Student: What surface does this 65-residue minibinder cover on its target, a homing endonuclease LAGLIDADG domain-containing protein from Candidatus Wolfebacteria?

The target sequence, possibly a single domain: MGSHCGKKRKPLTKTQALKIHAKGRASTRYHFVLTREDIRTLVRMIQDGKGRFIEKQSNRVTRWSVEYCDITWNLVYDKIRHTLITCLPLKKE

The starting binder: FKEIVKIIESLSVNQLKILKKIVKRIIRIADKNGNYEALEFFSKIYAIVYVTLKDKGGVDDDDDD

Tutor: The site spans helices, strands and loops, mixing hydrophobic side chains with charged, mostly positive ones. The starting binder has no reliable placement on it. All structures and binding effects here are computed rather than measured, however plausible they seem. Each step makes swaps in the template, the best design so far, and is compared with it.

Student: What happens when the binder changes aspartate 55 to leucine and aspartate 65 to asparagine?

Tutor: Asp55 sits in helix 3 and Asp65 at the tail, with no dependable contacts. Predicted binding is weaker, and without a settled pose the cause is unclear.

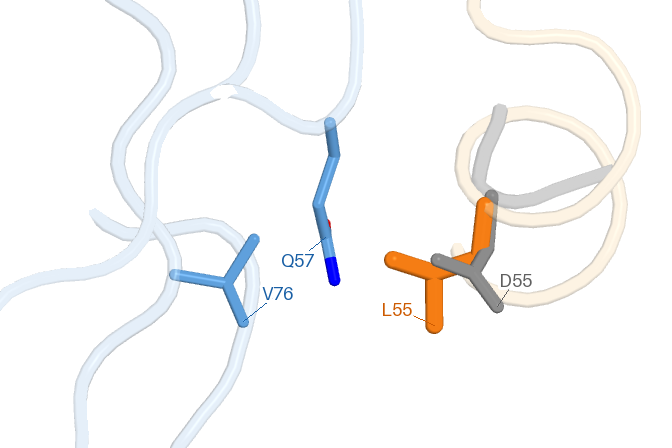
Aspartate 55 to leucine, with the old binder laid onto the new pose, the old side chain gray, the new orange, and target Gln57 and Val76 blue. Dashes in these pictures mark polar contacts in a single prediction; the discussion ignores those that don't recur across predictions.

Student: What about tyrosine 50 to phenylalanine, valine 51 to alanine and aspartate 55 to valine?

Tutor: All lie in helix 3, their partners unknown. Together they give a predicted loss, and the placement stays uncertain.

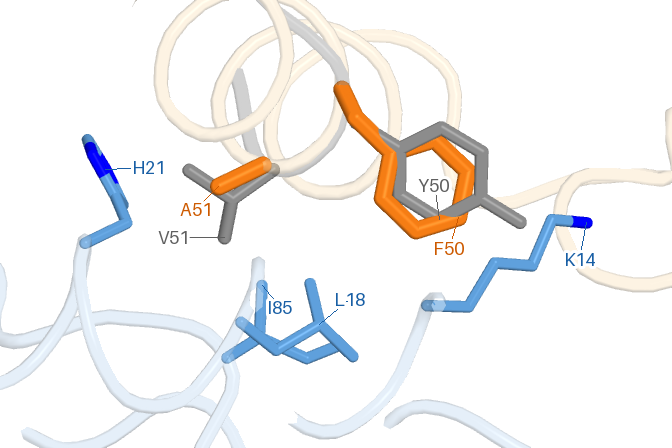
Valine 51 to alanine and tyrosine 50 to phenylalanine, old binder overlaid on the new pose, near target Lys14, Leu18, His21 and Ile85.

Student: And lysine 17 to arginine with lysine 20 to phenylalanine?

Tutor: Neither helix 2 lysine has an assignable contact. Predicted affinity is about the same, so the template stays.

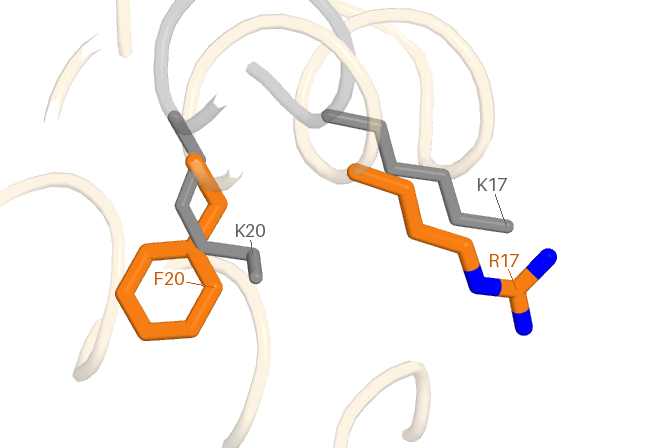
Lysine 17 to arginine and lysine 20 to phenylalanine, with no target residue close enough to draw.

Student: Suppose we change leucine 39 to alanine and glutamate 40 to alanine?

Tutor: These helix 3 residues have no defined partners either. Shortening both leaves predicted binding essentially level and the pose unresolved.

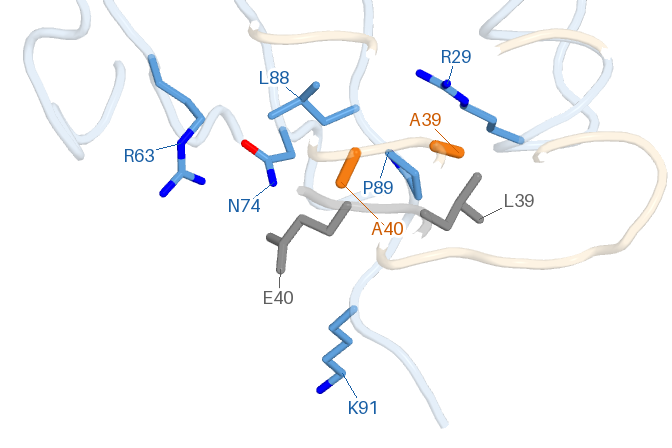
Leucine 39 to alanine and glutamate 40 to alanine, near target Arg63, Asn74, Leu88 and Pro89.

Student: How do tyrosine 46 to phenylalanine and valine 51 to leucine fare?

Tutor: Both are in helix 3, without trustworthy contacts. The variant is predicted to bind worse, with no firm structure to say why.

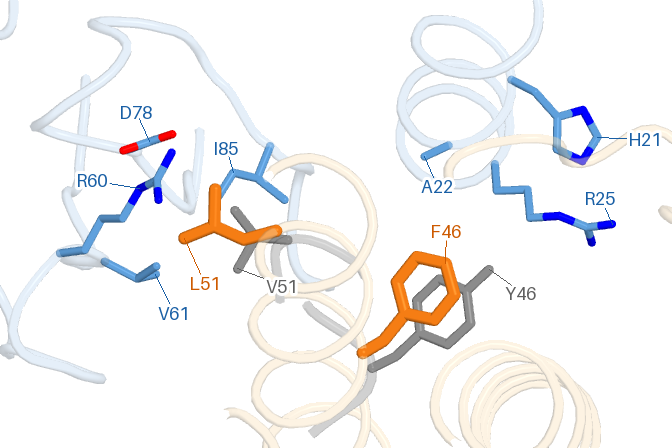
Tyrosine 46 to phenylalanine and valine 51 to leucine, near target His21, Arg25, Arg60 and Ile85.

Student: What of phenylalanine 1 to methionine, glutamate 9 to arginine and glutamate 40 to arginine?

Tutor: They sit at the chain's start, in helix 1 and in helix 3, partners undetermined. The combination is expected to hurt. Added positive charge may suit this basic target poorly, though no reliable pose backs that inference.

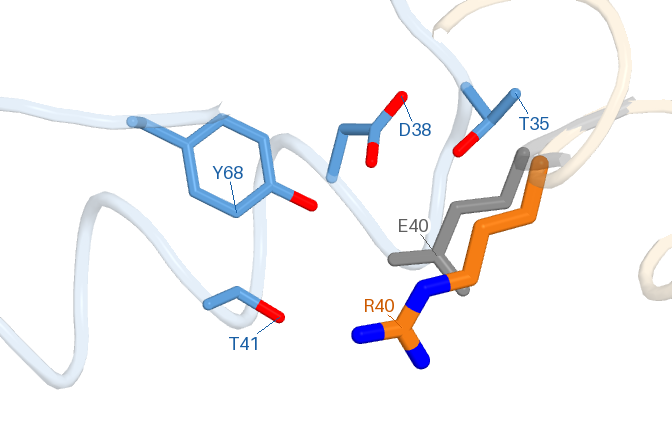
Glutamate 40 to arginine, old binder overlaid on the new pose, near target Thr35, Asp38, Thr41 and Tyr68.

Student: And valine 5 to threonine with lysine 54 to tyrosine?

Tutor: Val5 is in helix 1 and Lys54 in helix 3, neither with clear contacts. Predicted affinity decreases, for no visible reason. The starting design remains the template.

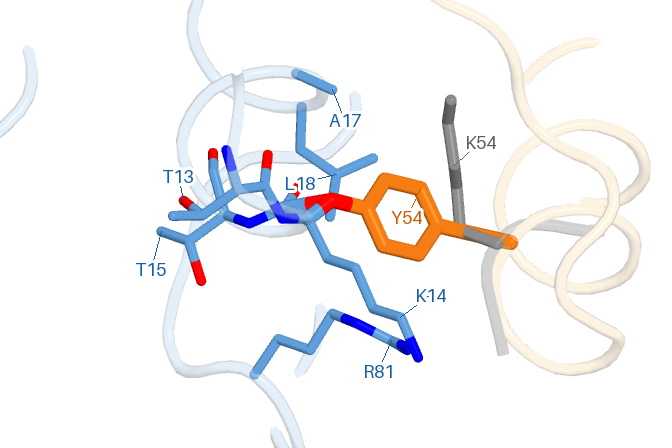
Lysine 54 to tyrosine, near target Lys14, Ala17, Leu18 and Arg81.

Student: What comes of aspartate 31 to glutamate with tyrosine 50 to phenylalanine?

Tutor: Asp31 in helix 2 and Tyr50 in helix 3 have no established partners. This is a predicted gain, and both swaps enter the template. The binder now has a defined pose: its Glu31 forms a salt bridge with target Arg29, and its Phe50 rests against target Ala17, Leu18 and His21. The longer acid may reach farther, and a ring without a hydroxyl may be easier to bury. Neither earns sole credit, and Phe50 also appears in an earlier predicted loss with different companions.

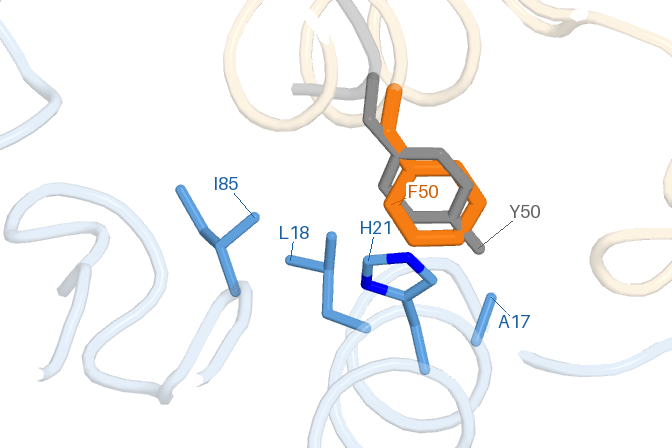
Tyrosine 50 to phenylalanine, near target Ala17, Leu18, His21 and Ile85.

Student: How about lysine 44 to glutamine and phenylalanine 50 to methionine?

Tutor: Binder Lys44, in helix 3, pairs with target Glu55 and touches Gln57 and Leu88, but lies near the like-charged Arg63. Phe50 covers the patch just described. Predicted binding hardly moves, so neither is kept. Gln44 hydrogen-bonds to target Gln57 and meets Arg63 and Leu88, while Met50 retains target Leu18 and His21 but not Ala17. Losing both an attraction and a repulsion may roughly cancel.

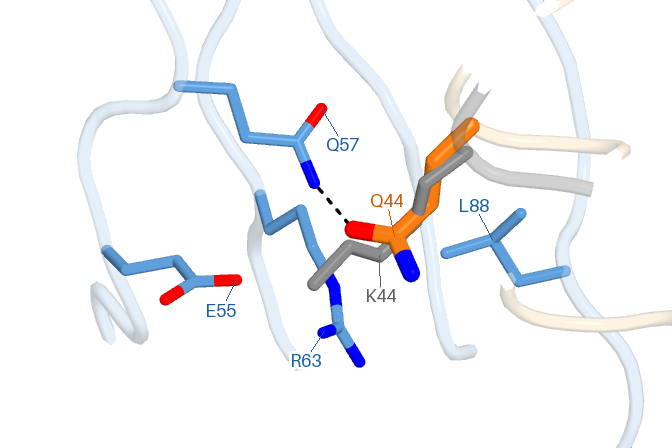
Lysine 44 to glutamine, near target Glu55, Gln57, Arg63 and Leu88.

Student: And phenylalanine 1 to tyrosine with tyrosine 46 to valine?

Tutor: Binder Phe1 touches target Gln57, and binder Tyr46 leans on target His21. Predicted binding is weaker, and the pose becomes uncertain. Valine is short and less suited to helices, which might matter, but the two swaps cannot be separated.

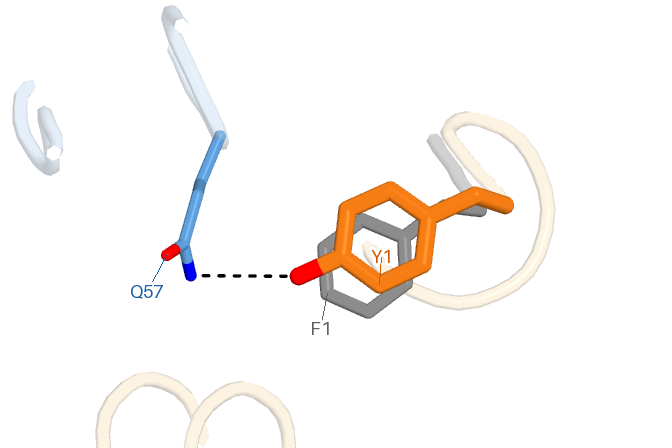
Phenylalanine 1 to tyrosine, near target Gln57.

Student: What do lysine 54 to phenylalanine and aspartate 61 to glutamate do?

Tutor: Binder Lys54 lies against target Lys14 and shares a backbone hydrogen bond with it. Asp61, in the binder's tail, has no lasting contact. The pair is expected to hurt, and no dependable placement remains. Both aromatic replacements at 54 accompany predicted losses, so a large ring may fit poorly, though neither comes alone.

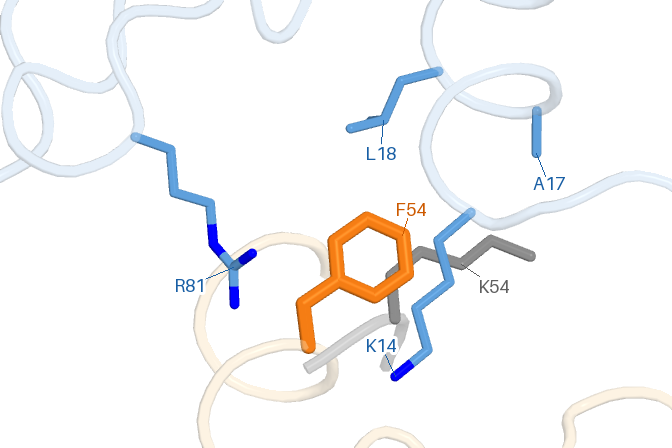
Lysine 54 to phenylalanine, near target Lys14, Ala17, Leu18 and Arg81.

Student: What about leucine 39 to valine by itself?

Tutor: Binder Leu39 touches target Pro89. Predicted affinity is practically unchanged, and leucine stays. Valine reaches the same proline, so a smaller hydrophobic group seems sufficient.

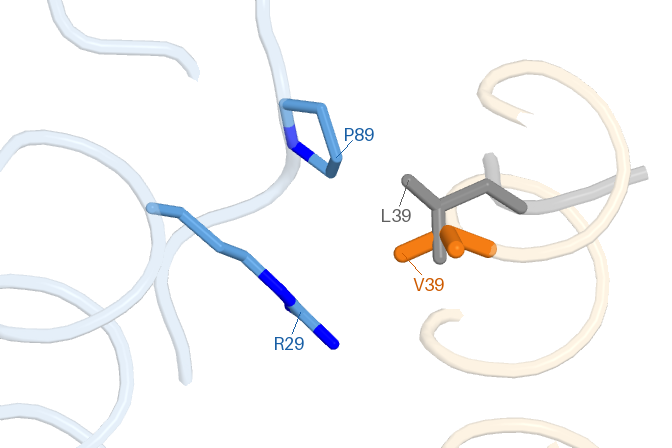
Leucine 39 to valine, near target Arg29 and Pro89.

Student: And glutamate 31 to arginine, leucine 39 to isoleucine and alanine 47 to valine?

Tutor: Binder Glu31 pairs with target Arg29, Leu39 meets target Pro89, and Ala47, in helix 3, only grazes target Val76, Ile85 and Thr86. The result is a large predicted loss, with no settled pose. Arginine facing arginine plausibly turns attraction into repulsion, although the two beta-branched replacements could contribute.

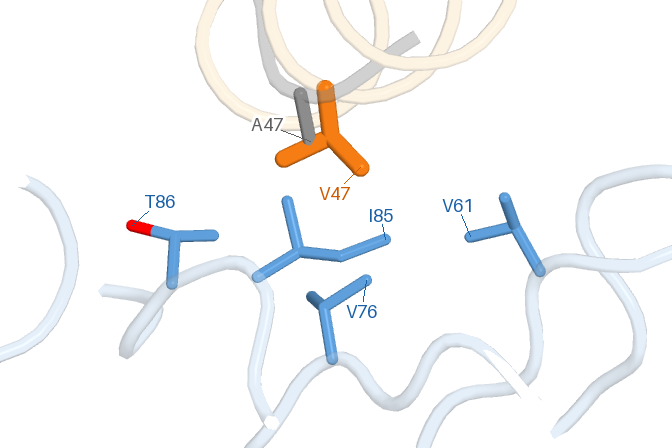
Alanine 47 to valine, near target Val61, Val76, Ile85 and Thr86.

Student: What follows from glutamate 40 to leucine with aspartate 55 to glutamate?

Tutor: Binder Glu40 makes a salt bridge to target Arg63 and a hydrogen bond to Asn74. Binder Asp55 pairs with target Arg60 and Arg81. This design is predicted to bind better and becomes the template. Leu40 now nestles against target Leu88. Binder Glu55 keeps both salt bridges and also lies along Arg60, despite approaching the target's negative Asp78. Hydrophobic burial at 40 may be worth more than polar bonds that compete with water, and the longer acid may add packing, but their shares are unknown.

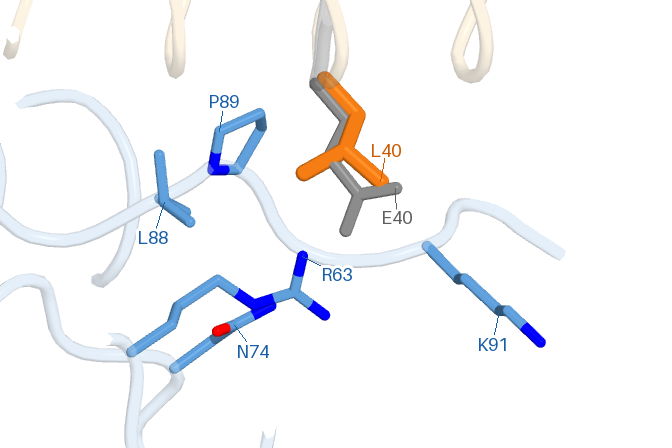
Glutamate 40 to leucine, near target Arg63, Asn74, Leu88 and Pro89.

Student: How does lysine 54 to isoleucine fare?

Tutor: In this template, binder Lys54 touches target Ala17. Predicted affinity increases, and the swap is carried forward. Ile54 contacts target Lys14, Ala17 and Leu18, while binder Tyr36 gains a hydrogen bond to the backbone of target Pro89. Here a single swap gets the credit. A compact hydrophobic side chain probably fits where the rings may not, and it removes a positive charge near target Lys14.

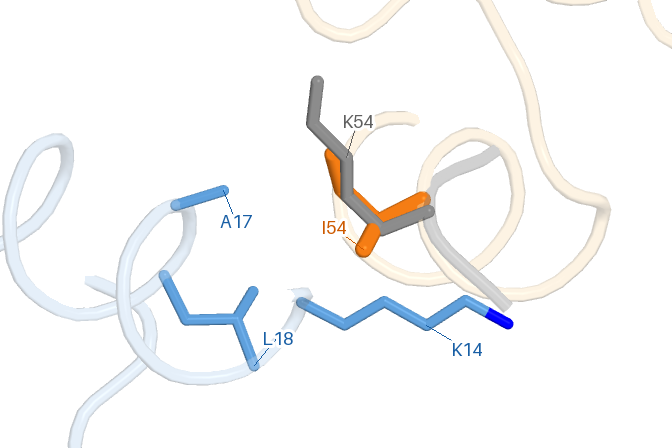
Lysine 54 to isoleucine, near target Lys14, Ala17 and Leu18.

Student: And alanine 47 to threonine with valine 59 to isoleucine?

Tutor: Binder Ala47 just brushes target Val76, Ile85 and Thr86, and the binder's loop residue Val59 has no consistent partner. The step is predicted to be neutral and is not kept. Thr47 sits against target Ile85 and Thr86, but binder Phe50 loses target Ala17, and binder Val51 trades target Leu18 for Arg60. These shifts may offset one another.

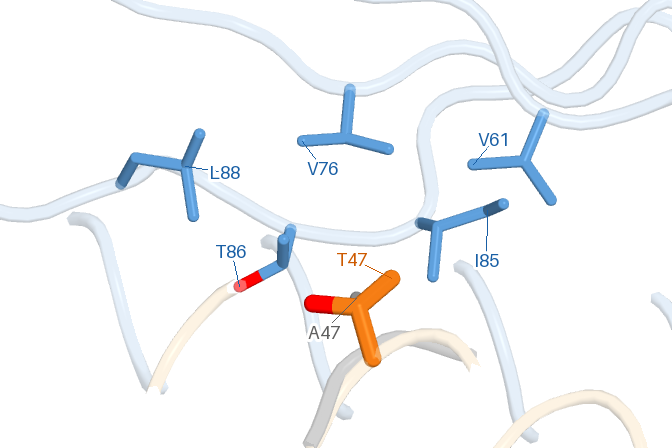
Alanine 47 to threonine, near target Val76, Ile85 and Thr86.

Student: What about leucine 40 to glutamate with phenylalanine 50 to methionine?

Tutor: Binder Leu40 contacts target Leu88, and Phe50 covers target Ala17, Leu18 and His21. The variant is predicted to bind worse, so the template holds. Glu40 recovers its bonds to target Arg63 and Asn74, and Met50 misses Ala17. Binder Glu31 regains its bridge to target Arg29, which the template by now lacks, and binder Val51 shifts from target Leu18 to Arg60. Binder Tyr36 and Ser43 lose their packing with target Leu90 and Pro89, respectively. Extra salt bridges apparently fail to repay lost packing. Since Met50 also belongs to a neutral step, suspicion falls more on position 40.

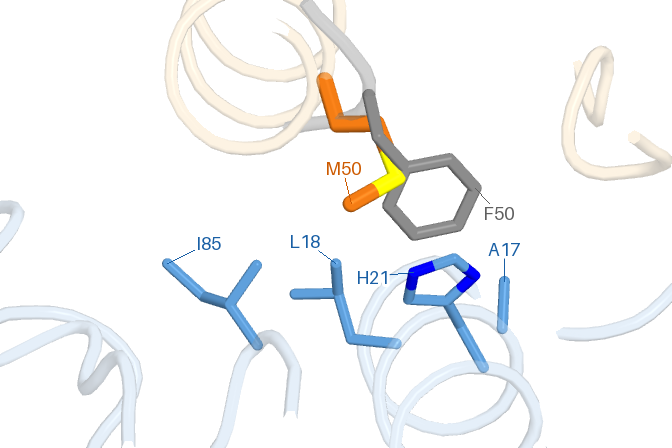
Phenylalanine 50 to methionine, near target Ala17, Leu18, His21 and Ile85.

Student: And phenylalanine 1 to methionine, lysine 21 to arginine and alanine 47 to threonine?

Tutor: Binder Phe1 touches target Gln57, Lys21 in helix 2 has no regular partner, and Ala47 scarcely reaches target Val76, Ile85 and Thr86. Predicted binding is stronger, and all three join the template. Thr47 fits against all of those strand residues, while Met1 and Arg21 make no persistent target contact. Binder Phe50 gains target Ile85 but loses Ala17, and binder Tyr46 and Val51 leave target His21 and Leu18, respectively. Filling the space at 47 may help, but threonine also appears in a neutral step, so the contacts don't fully explain this result.

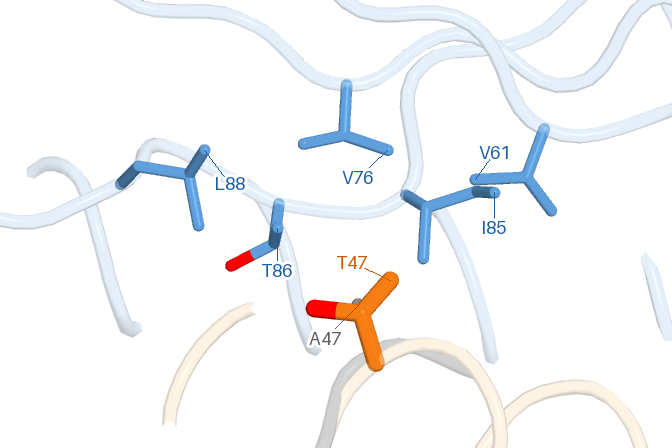
Alanine 47 to threonine, near target Val61, Val76, Ile85, Thr86 and Leu88.

Student: Which design comes out best overall?

Tutor: This latest template, which has a confidently modelled interface and is predicted to bind far better than the start. It carries Met1, Arg21, Glu31, Leu40, Thr47, Phe50, Ile54 and Glu55.

Its sequence: MKEIVKIIESLSVNQLKILKRIVKRIIRIAEKNGNYEALLFFSKIYTIVFVTLIEKGGVDDDDDD

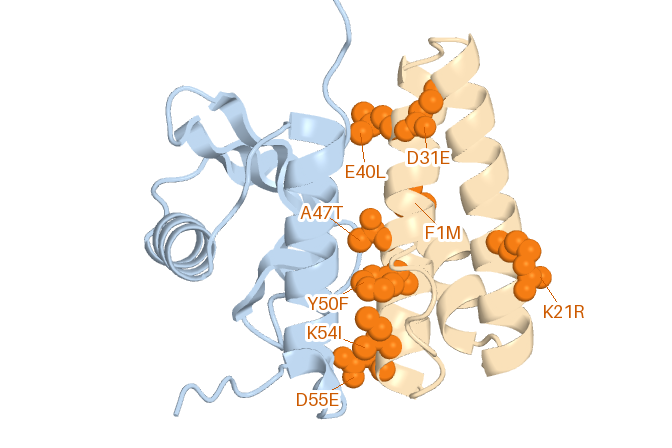
The whole final complex, with the target pale blue, the binder pale orange and side chains that differ from the start as orange spheres.

Student: So what does this target want from a binder?

Tutor: The predictions favor a largely hydrophobic face on helix 3. At one end, binder Tyr36, Leu39, Leu40 and Ser43 cover the target loop from Leu88 to Lys91, with leucine apparently preferable to glutamate at 40 and valine tolerated at 39. In the middle, binder Thr47, Ile48 and Val51 cover the target's strand residues Val61, Val76, Ile85 and Thr86. Binder Lys44 pairs with target Glu55, though that bridge looks replaceable.

At the other end, they favor phenylalanine at 50 against target Leu18, His21 and Ile85, an acid at 55 for target Arg60 and Arg81, and, most clearly, isoleucine at 54 beside target Lys14. More tentatively, because these swaps come in groups, they favor avoiding arginine at 31 or 40, aromatic rings at 54, replacement of Tyr46, and hydrophobic side chains in place of the acid at 55.